# Reading a nanobody interface with a winged helix protein

The target, a winged helix DNA-binding protein from Actinomycetes, or possibly one domain of it: MTGVPQLDPVIHAQARLRVTATLATLCEGDRITFPRLQELLDMTAGNLSTHLRKLEEAGYVVITKAHERRTPVTYAELTRAGRRAFEDYTAALRSLLAPDAATGDPVGTDGLGADRDAAENGTRR

The starting nanobody (VHH): QLQLVESGGGLVQAGGSMRLSCAASRNIDAPLVGWHRQAPGKQRELVAQIVHLSTEYKDSVKGRFTISRDNTKNTVYLQMNSLKVEDTAVYYCAALMIEGSFFYWGQGTQVTVSS

A model of the two together, with the target as the first chain:
């Protein structure tokens, strides 16, 4: 029992939430290299790899291994299911305030980050 | 156990500016932090919040108020400009911490806007 009902346990972990939120700032269909993601999150490679694997097992992330000019490159991408799960997780967070906030149309609830929707990579942190 | 302490409130004339601060007793990496207010005889209402990487505002304060956070100081701010008498309220800081999964509230700071 946590007092935060219906929070997705795969996403509701500090490291995985940080990974998932960062991937969600990318446009649908965009992917990011493992080293770049590691740099943005300031995580060790082992830590990031562990959490990406858990997200992949849940179907929220796809990991693609490829080559760029004969150099091995690993990409991470949020799946459509992962993006929906993150949106649902965010809605669940808001519901912790909801008894009061849901009665009206609080600032930004219907638009949820409208100013941020225009941001290409969402690097605003 | 997390403690949130608001400061910066007081008396200000309409049209004036004020900055509220919310100091956390330890590092907060909270997915949701925000400011709420409660005017005399009214229900507590959301004023502004940061959800993950985005900011959101109550319509009546949009363009006048700005929420921000400085994780190096474990502090959340609310900059209030062009204040109106109807902004008079006790302002509360709130944060959701992943660890413990609880919503924490501060004790509140009074803001009074005189005409």
């Amino acid at each position: 029992m946590t007092g935060v009902p219906q929070l997705d346990p795969v996403i509701h972990a500090q490291a995985r939430l940080r990974v998932t939120a960062t991937l969600a700032t990318l446009c649908e269909g965009d992917r990011i290299t493992f080293p770049r993601l590691q740099e943005l999150l300031d995580m060790t490679a082992g830590n990031l790899s562990t959490h990406l694997r858990k997200l992949e097992e849940a179907g929220y992330v796809v990991i693609t291994k490829a080559h760029e000019r004969r150099t091995p490159v690993t990409y991470a991408e949020l799946t459509r299911a992962g993006r929906r799960a993150f949106e649902d997780y965010t809605a669940a967070l808001r519901s912790l305030l909801a008894p009061d906030a849901a009665t009206g149309d609080p600032v930004g609830t219907d638009g949820l980050g409208a100013d941020r929707d225009a941001a290409e990579n969402g690097t605003r942190r | 156990q997390l403690q949130l302490v608001e400061s910066g409130g007081g008396l200000v004339q309409a049209g004036g500016s004020m900055r509220l601060s919310c100091a956390a007793s330890r590092n907060i990496d909270a997915p949701l932090v925000g400011w709420h207010r409660q005017a005399p005889g009214k229900q507590r209402e959301l004023v502004a919040q940061i959800v993950h990487l985005s900011t959101e505002y109550k319509d009546s304060v949009k363009g006048r108020f700005t929420i921000s956070r400085d994780n190096t100081k474990n502090t959340v701010y609310l900059q209030m400009n062009s204040l109106k008498v109807e902004d008079t309220a006790v302002y509360y800081c709130a944060a959701l911490m992943i660890e413990g999964s609880f919503f924490y509230w501060g004790q509140g700071t009074q803001v009074t806007v005189s005409s």

The site is mainly helical. One stretch of the target supplies Q14, L17, A21 and T25, next to loop residues H12 and A13, and another supplies F86, Y89, T90, L93, R94, L96 and L97. Numbering is sequential along each chain and follows no antibody scheme.

Every structure and every effect on binding described here comes from computation, with nothing measured. Each round makes one mutation in the template, the best nanobody so far, and is judged against it.

## Across the three CDR loops

What does I98->S in CDR3 do to the starting design?

It is predicted to weaken binding. I98 lies against target H12, A13, Q14 and L17, whereas the serine variant cannot be placed reliably. A small polar side chain probably covers too little of this patch.

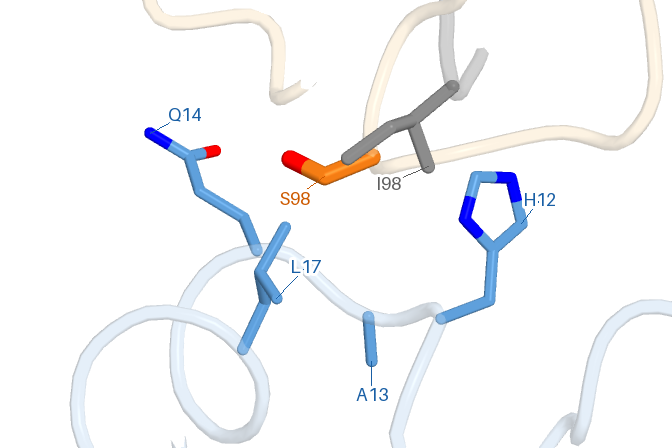
I98->S beside target H12, A13, Q14 and L17, with the old side chain in gray, the new one in orange and target residues in blue. The close-ups each come from a single predicted structure, whose polar contacts are dashed; the discussion ignores those that don't recur across predictions.

How does H52->P in CDR2 fare?

It scores far above the template and replaces it. H52 touches target L17, F86, Y89 and T90, with a hydrogen bond to T90, while proline rests on F86 and L93 in a shifted pose. Binder P31 gains target Y89, binder V51 gains T90, and binder H36 hydrogen-bonds to the backbone of target L97, although binder L96 leaves target L93. The compact nonpolar ring may let its neighbours settle better against the helix.

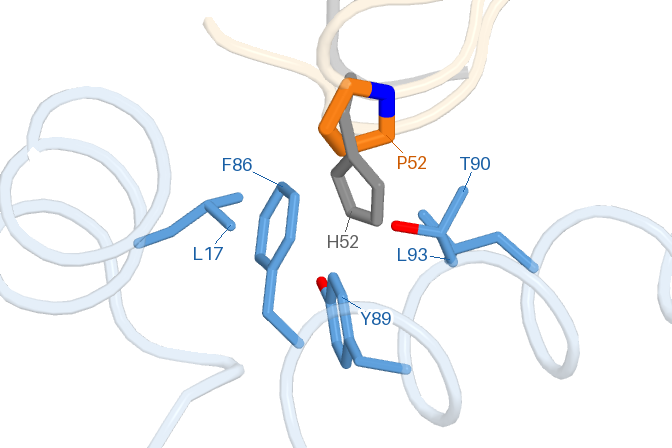
H52->P with target L17, F86, Y89, T90 and L93.

What follows from P31->I in CDR1?

The predicted effect is strongly negative. P31 nestles among target L17, Y89 and L93, and with isoleucine no dependable binding arrangement emerges. Proline restricts the backbone, so both loop shape and local fit may suffer.

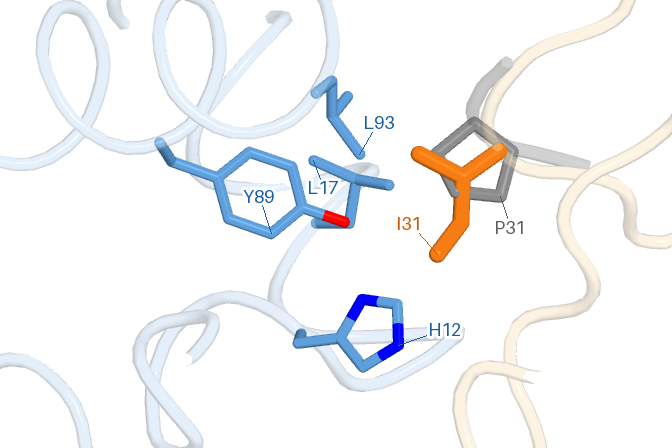
P31->I with target H12, L17, Y89 and L93.

Where does G100->Q in CDR3 rank?

It scores below the template. Glycine has no lasting contact, and glutamine adds a backbone hydrogen bond to target H12. However, the pose moves: binder H36 and S101 lose their hydrogen bonds to target L97 and H12 respectively, and binder W105 leaves L97. These losses seem to outweigh the gain.

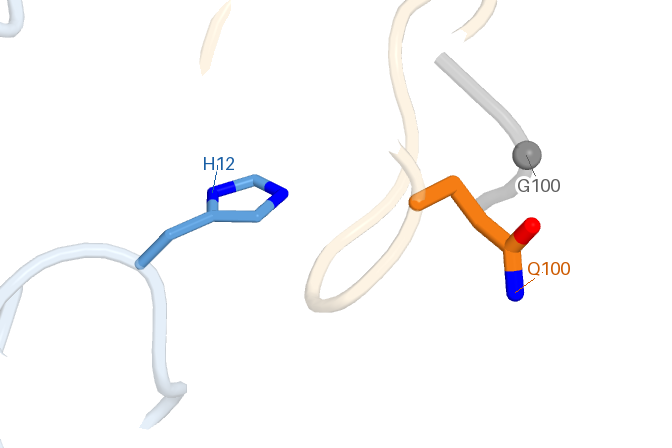
G100->Q beside target H12.

What is the effect of I98->F in CDR3?

It is predicted to strengthen binding and joins P52 in the template. Isoleucine at this stage touches target H12, A13 and Q14. Phenylalanine keeps these, reaches L17 and adds a backbone hydrogen bond to H12. Target L17 also trades binder P31 for P52, while binder A94 and W105 lose target L97. The broad ring plausibly fills the patch more completely.

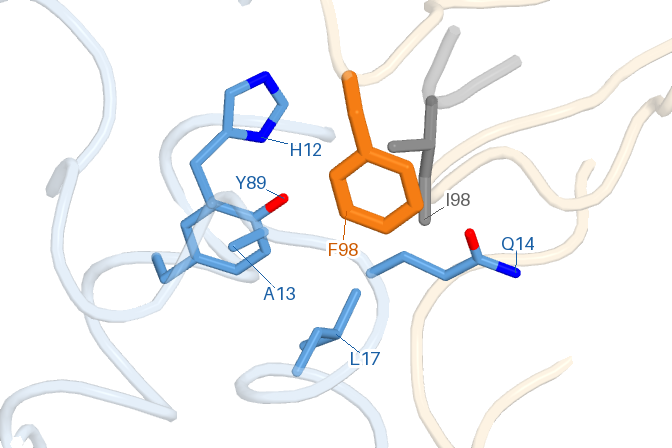
I98->F with target H12, A13, Q14, L17 and Y89.

And L53->F in CDR2?

This variant is predicted to bind far more weakly. L53 fits against target A21, T25 and F86, but phenylalanine leaves the complex without a trustworthy model. The space may be too tight for a rigid aromatic ring.

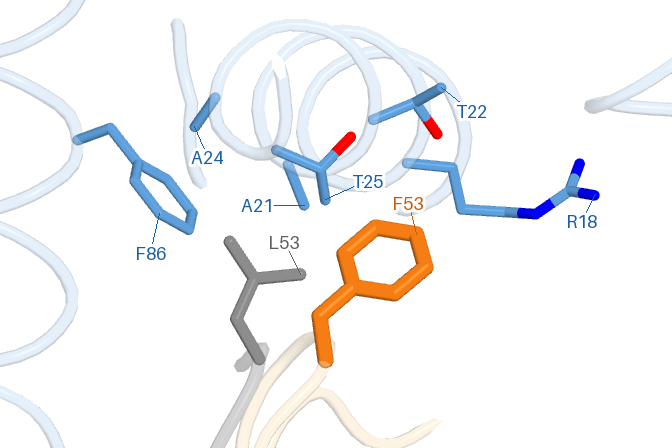
L53->F among target R18, A21, T22, A24, T25 and F86.

## Along CDR3

What happens with M97->S?

The predicted effect is neutral, and the template keeps methionine. Either side chain only grazes target H12, which suggests that this position contributes little directly.

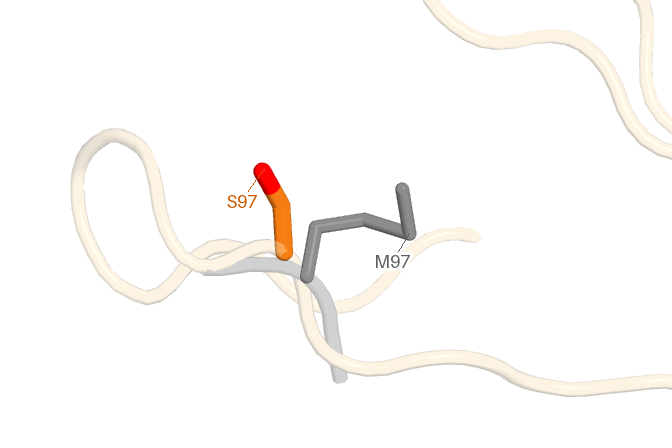
M97->S, with no target residue near enough to draw.

How does F102->W compare with the template?

It scores about level and is not adopted. F102 merely brushes target M1, while tryptophan lies along V107, G108 and A119 through G122 in the target's tail. That polar, glycine-rich stretch is probably flexible, so contact with it may be worth little.

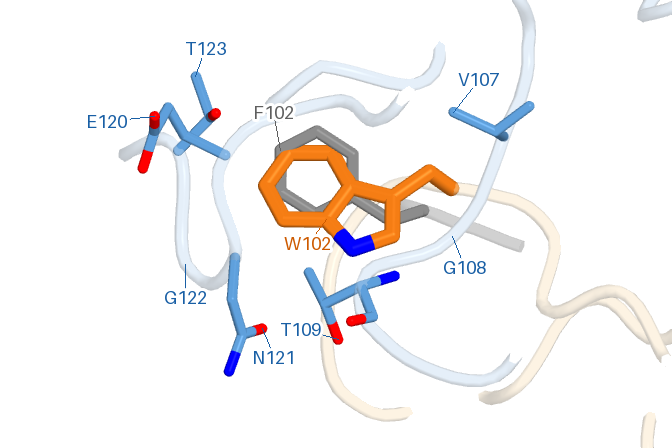
F102->W with target V107 to T109 and E120 to T123.

What does F98->V do?

It is predicted to weaken binding greatly. Valine retains target H12 and A13, including the backbone hydrogen bond to H12, but gives up Q14 and L17. Binder P31 replaces P52 against L17. The short side chain apparently cannot span the patch.

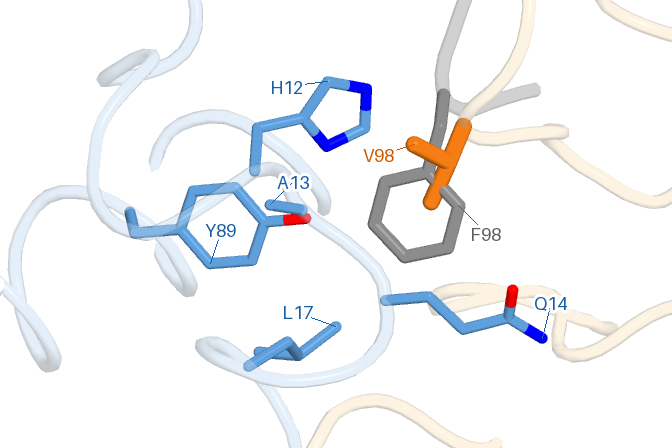
F98->V with target H12, A13, Q14, L17 and Y89.

What about F98->Y?

Predicted binding is essentially unchanged, so F98 stays. Tyrosine covers the same target residues, H12, A13, Q14 and L17, without the backbone hydrogen bond. Coverage by the ring thus appears to matter more than that bond.

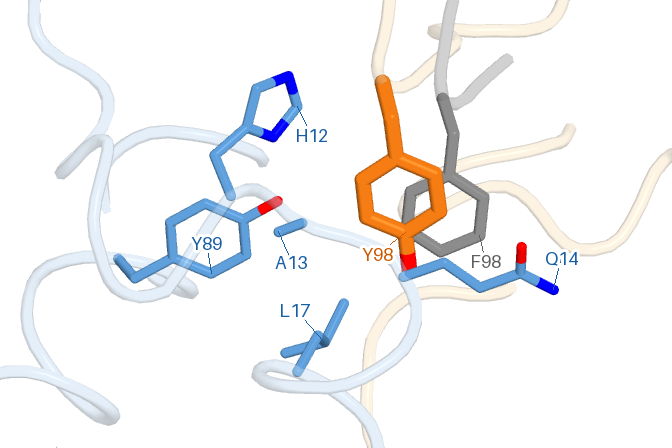
F98->Y with target H12, A13, Q14, L17 and Y89.

## The prolines of CDR1 and CDR2

How does P31->T fare?

It scores far below the template. P31 now rests on target Y89 and L93, and the threonine variant finds no convincing placement. Since nonpolar isoleucine and polar threonine both fare badly, the likely issue is losing the proline ring or adding a branch beside the backbone.

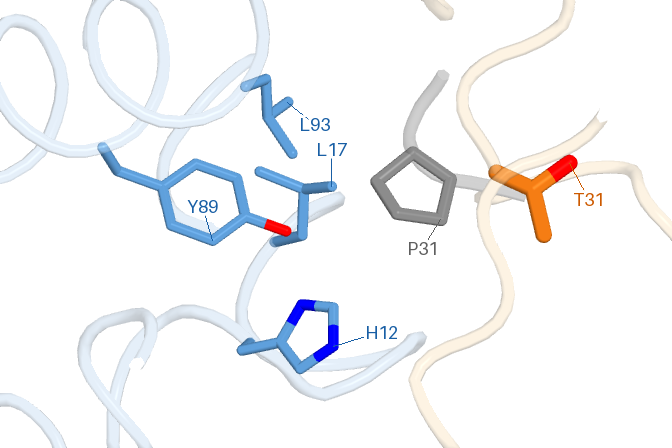
P31->T with target H12, L17, Y89 and L93.

What comes of P52->E?

The predicted effect is large and negative. P52 sits on target L17, F86 and L93, while glutamate leaves the binding mode uncertain. Burying a charge against these hydrophobic residues would be costly, which may explain the result.

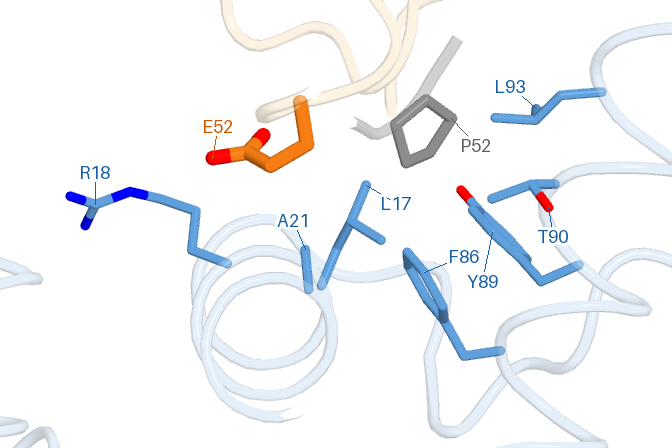
P52->E with target residues including L17, F86, Y89, T90 and L93.

## CDR3 and CDR1 side chains

What does F102->K in CDR3 change?

It scores much like the template and is set aside. A glancing touch on target M1 gives way to no persistent contact. Together with the tryptophan round, this suggests a position tolerant of very different chemistry.

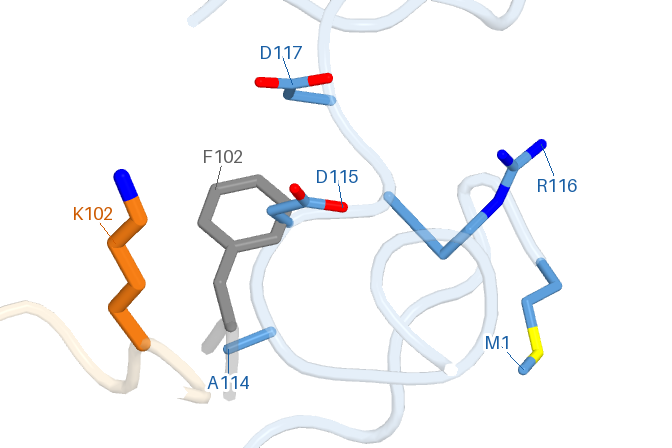
F102->K with target M1 and A114 to D117.

Where does S101->L in CDR3 rank?

It scores below the template. Serine here only skims target R116, whereas leucine meets L7 in a shifted pose. The contacts do not explain the decline.

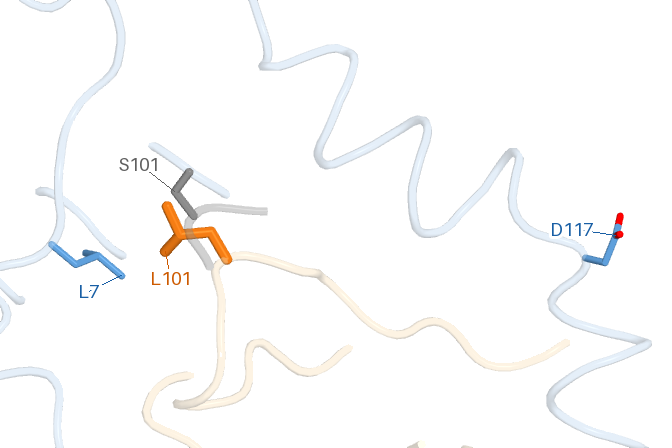
S101->L with target L7 and D117.

How does F98->S in CDR3 turn out?

The variant is predicted to bind much more weakly. Serine keeps the backbone hydrogen bond to target H12 and still lies against Q14, but loses the packing with H12, A13 and L17. As with valine, L17 switches from binder P52 to P31. Again, the bond seems unable to compensate for lost side-chain surface.

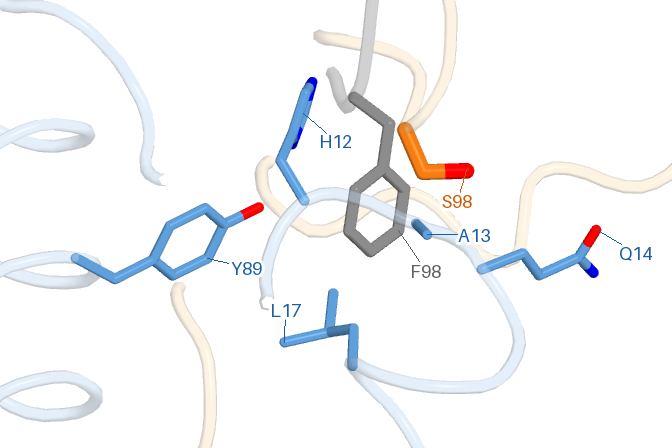
F98->S with target H12, A13, Q14, L17 and Y89.

What is the result of L32->F in CDR1?

It is predicted to weaken binding. Leucine bridges target L93 and L97, while phenylalanine holds only L97. Both side chains are hydrophobic, so the difference probably lies in shape.

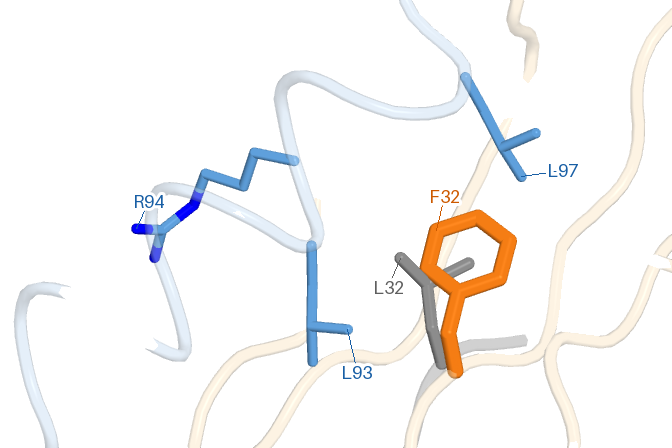
L32->F with target L93, R94 and L97.

What is the result of F103->L in CDR3?

The predicted effect is positive, and L103 enters the template. Both side chains contact target L96 and L97, so the partners alone do not explain the gain. Leucine may mesh with them more comfortably as the pose adjusts.

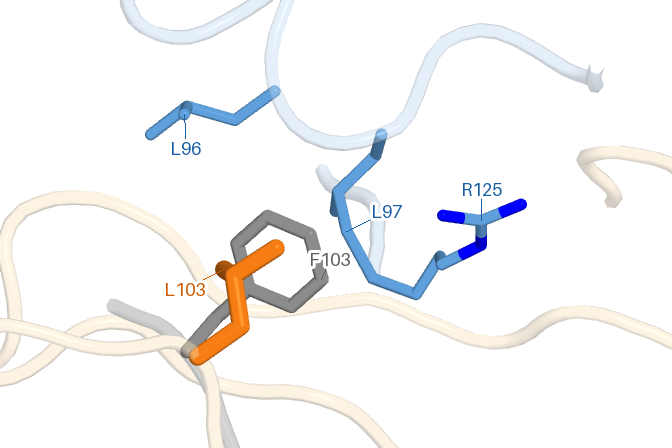
F103->L with target L96, L97 and R125.

## The flank of CDR2

How does E56->Y compare?

The predicted effect is neutral, and E56 is retained. Tyrosine loses the salt bridge to target R94 but still lies against it and reaches P106. Binder Q49 gains packing and a hydrogen bond with R94, binder L46 meets target L97, and binder P31 loses target Y89. Gains and losses may roughly cancel.

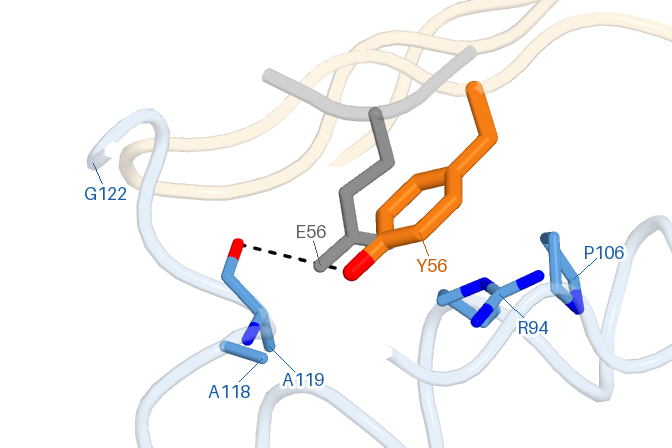
E56->Y with target R94, P106, A118, A119 and G122.

What does Y57->K do?

It is predicted to weaken binding. Neither residue holds a steady contact with the target, but the pose moves and binder V51 loses target R94. The tyrosine may act indirectly by supporting CDR2.

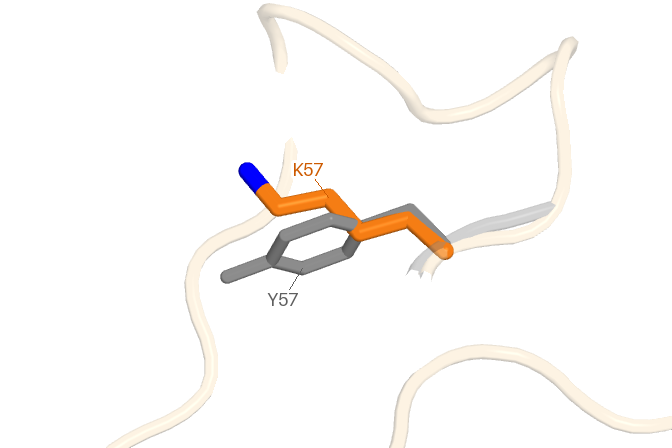
Y57->K, with no target residue close enough to show.

## What the target wants from a binder

The best design combines H52->P, I98->F and F103->L, and is predicted to bind far more tightly than the start.

Its sequence: QLQLVESGGGLVQAGGSMRLSCAASRNIDAPLVGWHRQAPGKQRELVAQIVPLSTEYKDSVKGRFTISRDNTKNTVYLQMNSLKVEDTAVYYCAALMFEGSFLYWGQGTQVTVSS

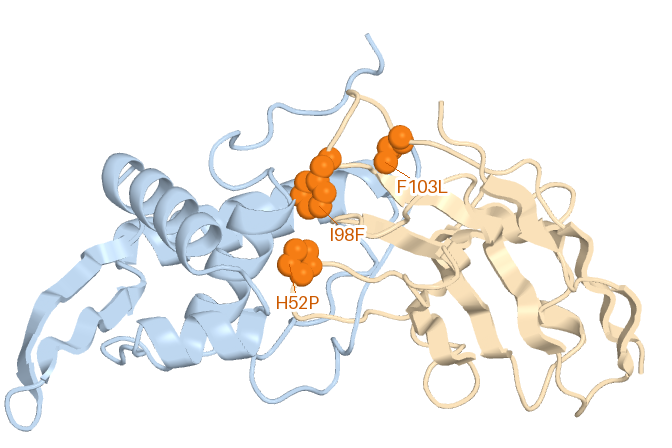
The whole final complex, with the target in pale blue, the binder in pale orange and side chains that differ from the start as orange spheres.

The predictions favor an aromatic ring, phenylalanine or tyrosine, at binder position 98 to span target H12, A13, Q14 and L17. Across the helices they favor compact nonpolar side chains: binder P31 on target Y89 and L93, P52 on target L17, F86 and L93, L53 on target A21, T25 and F86, and L32 and L103 on target L96 and L97. Among polar contacts, binder D29 hydrogen-bonds to target Q14, though no round tests it, and binder E56 pairs with target R94, where tyrosine does about as well.

The predictions argue against small side chains at binder position 98, phenylalanine at 32 or 53, a negative charge at 52 and replacing P31. They also favor keeping binder Y57, G100 and S101, while positions 97 and 102 tolerate the mutations tried. Extra contact with the target's tail brings no predicted benefit, so a close fit to the helices and the patch around target H12 appears to count most.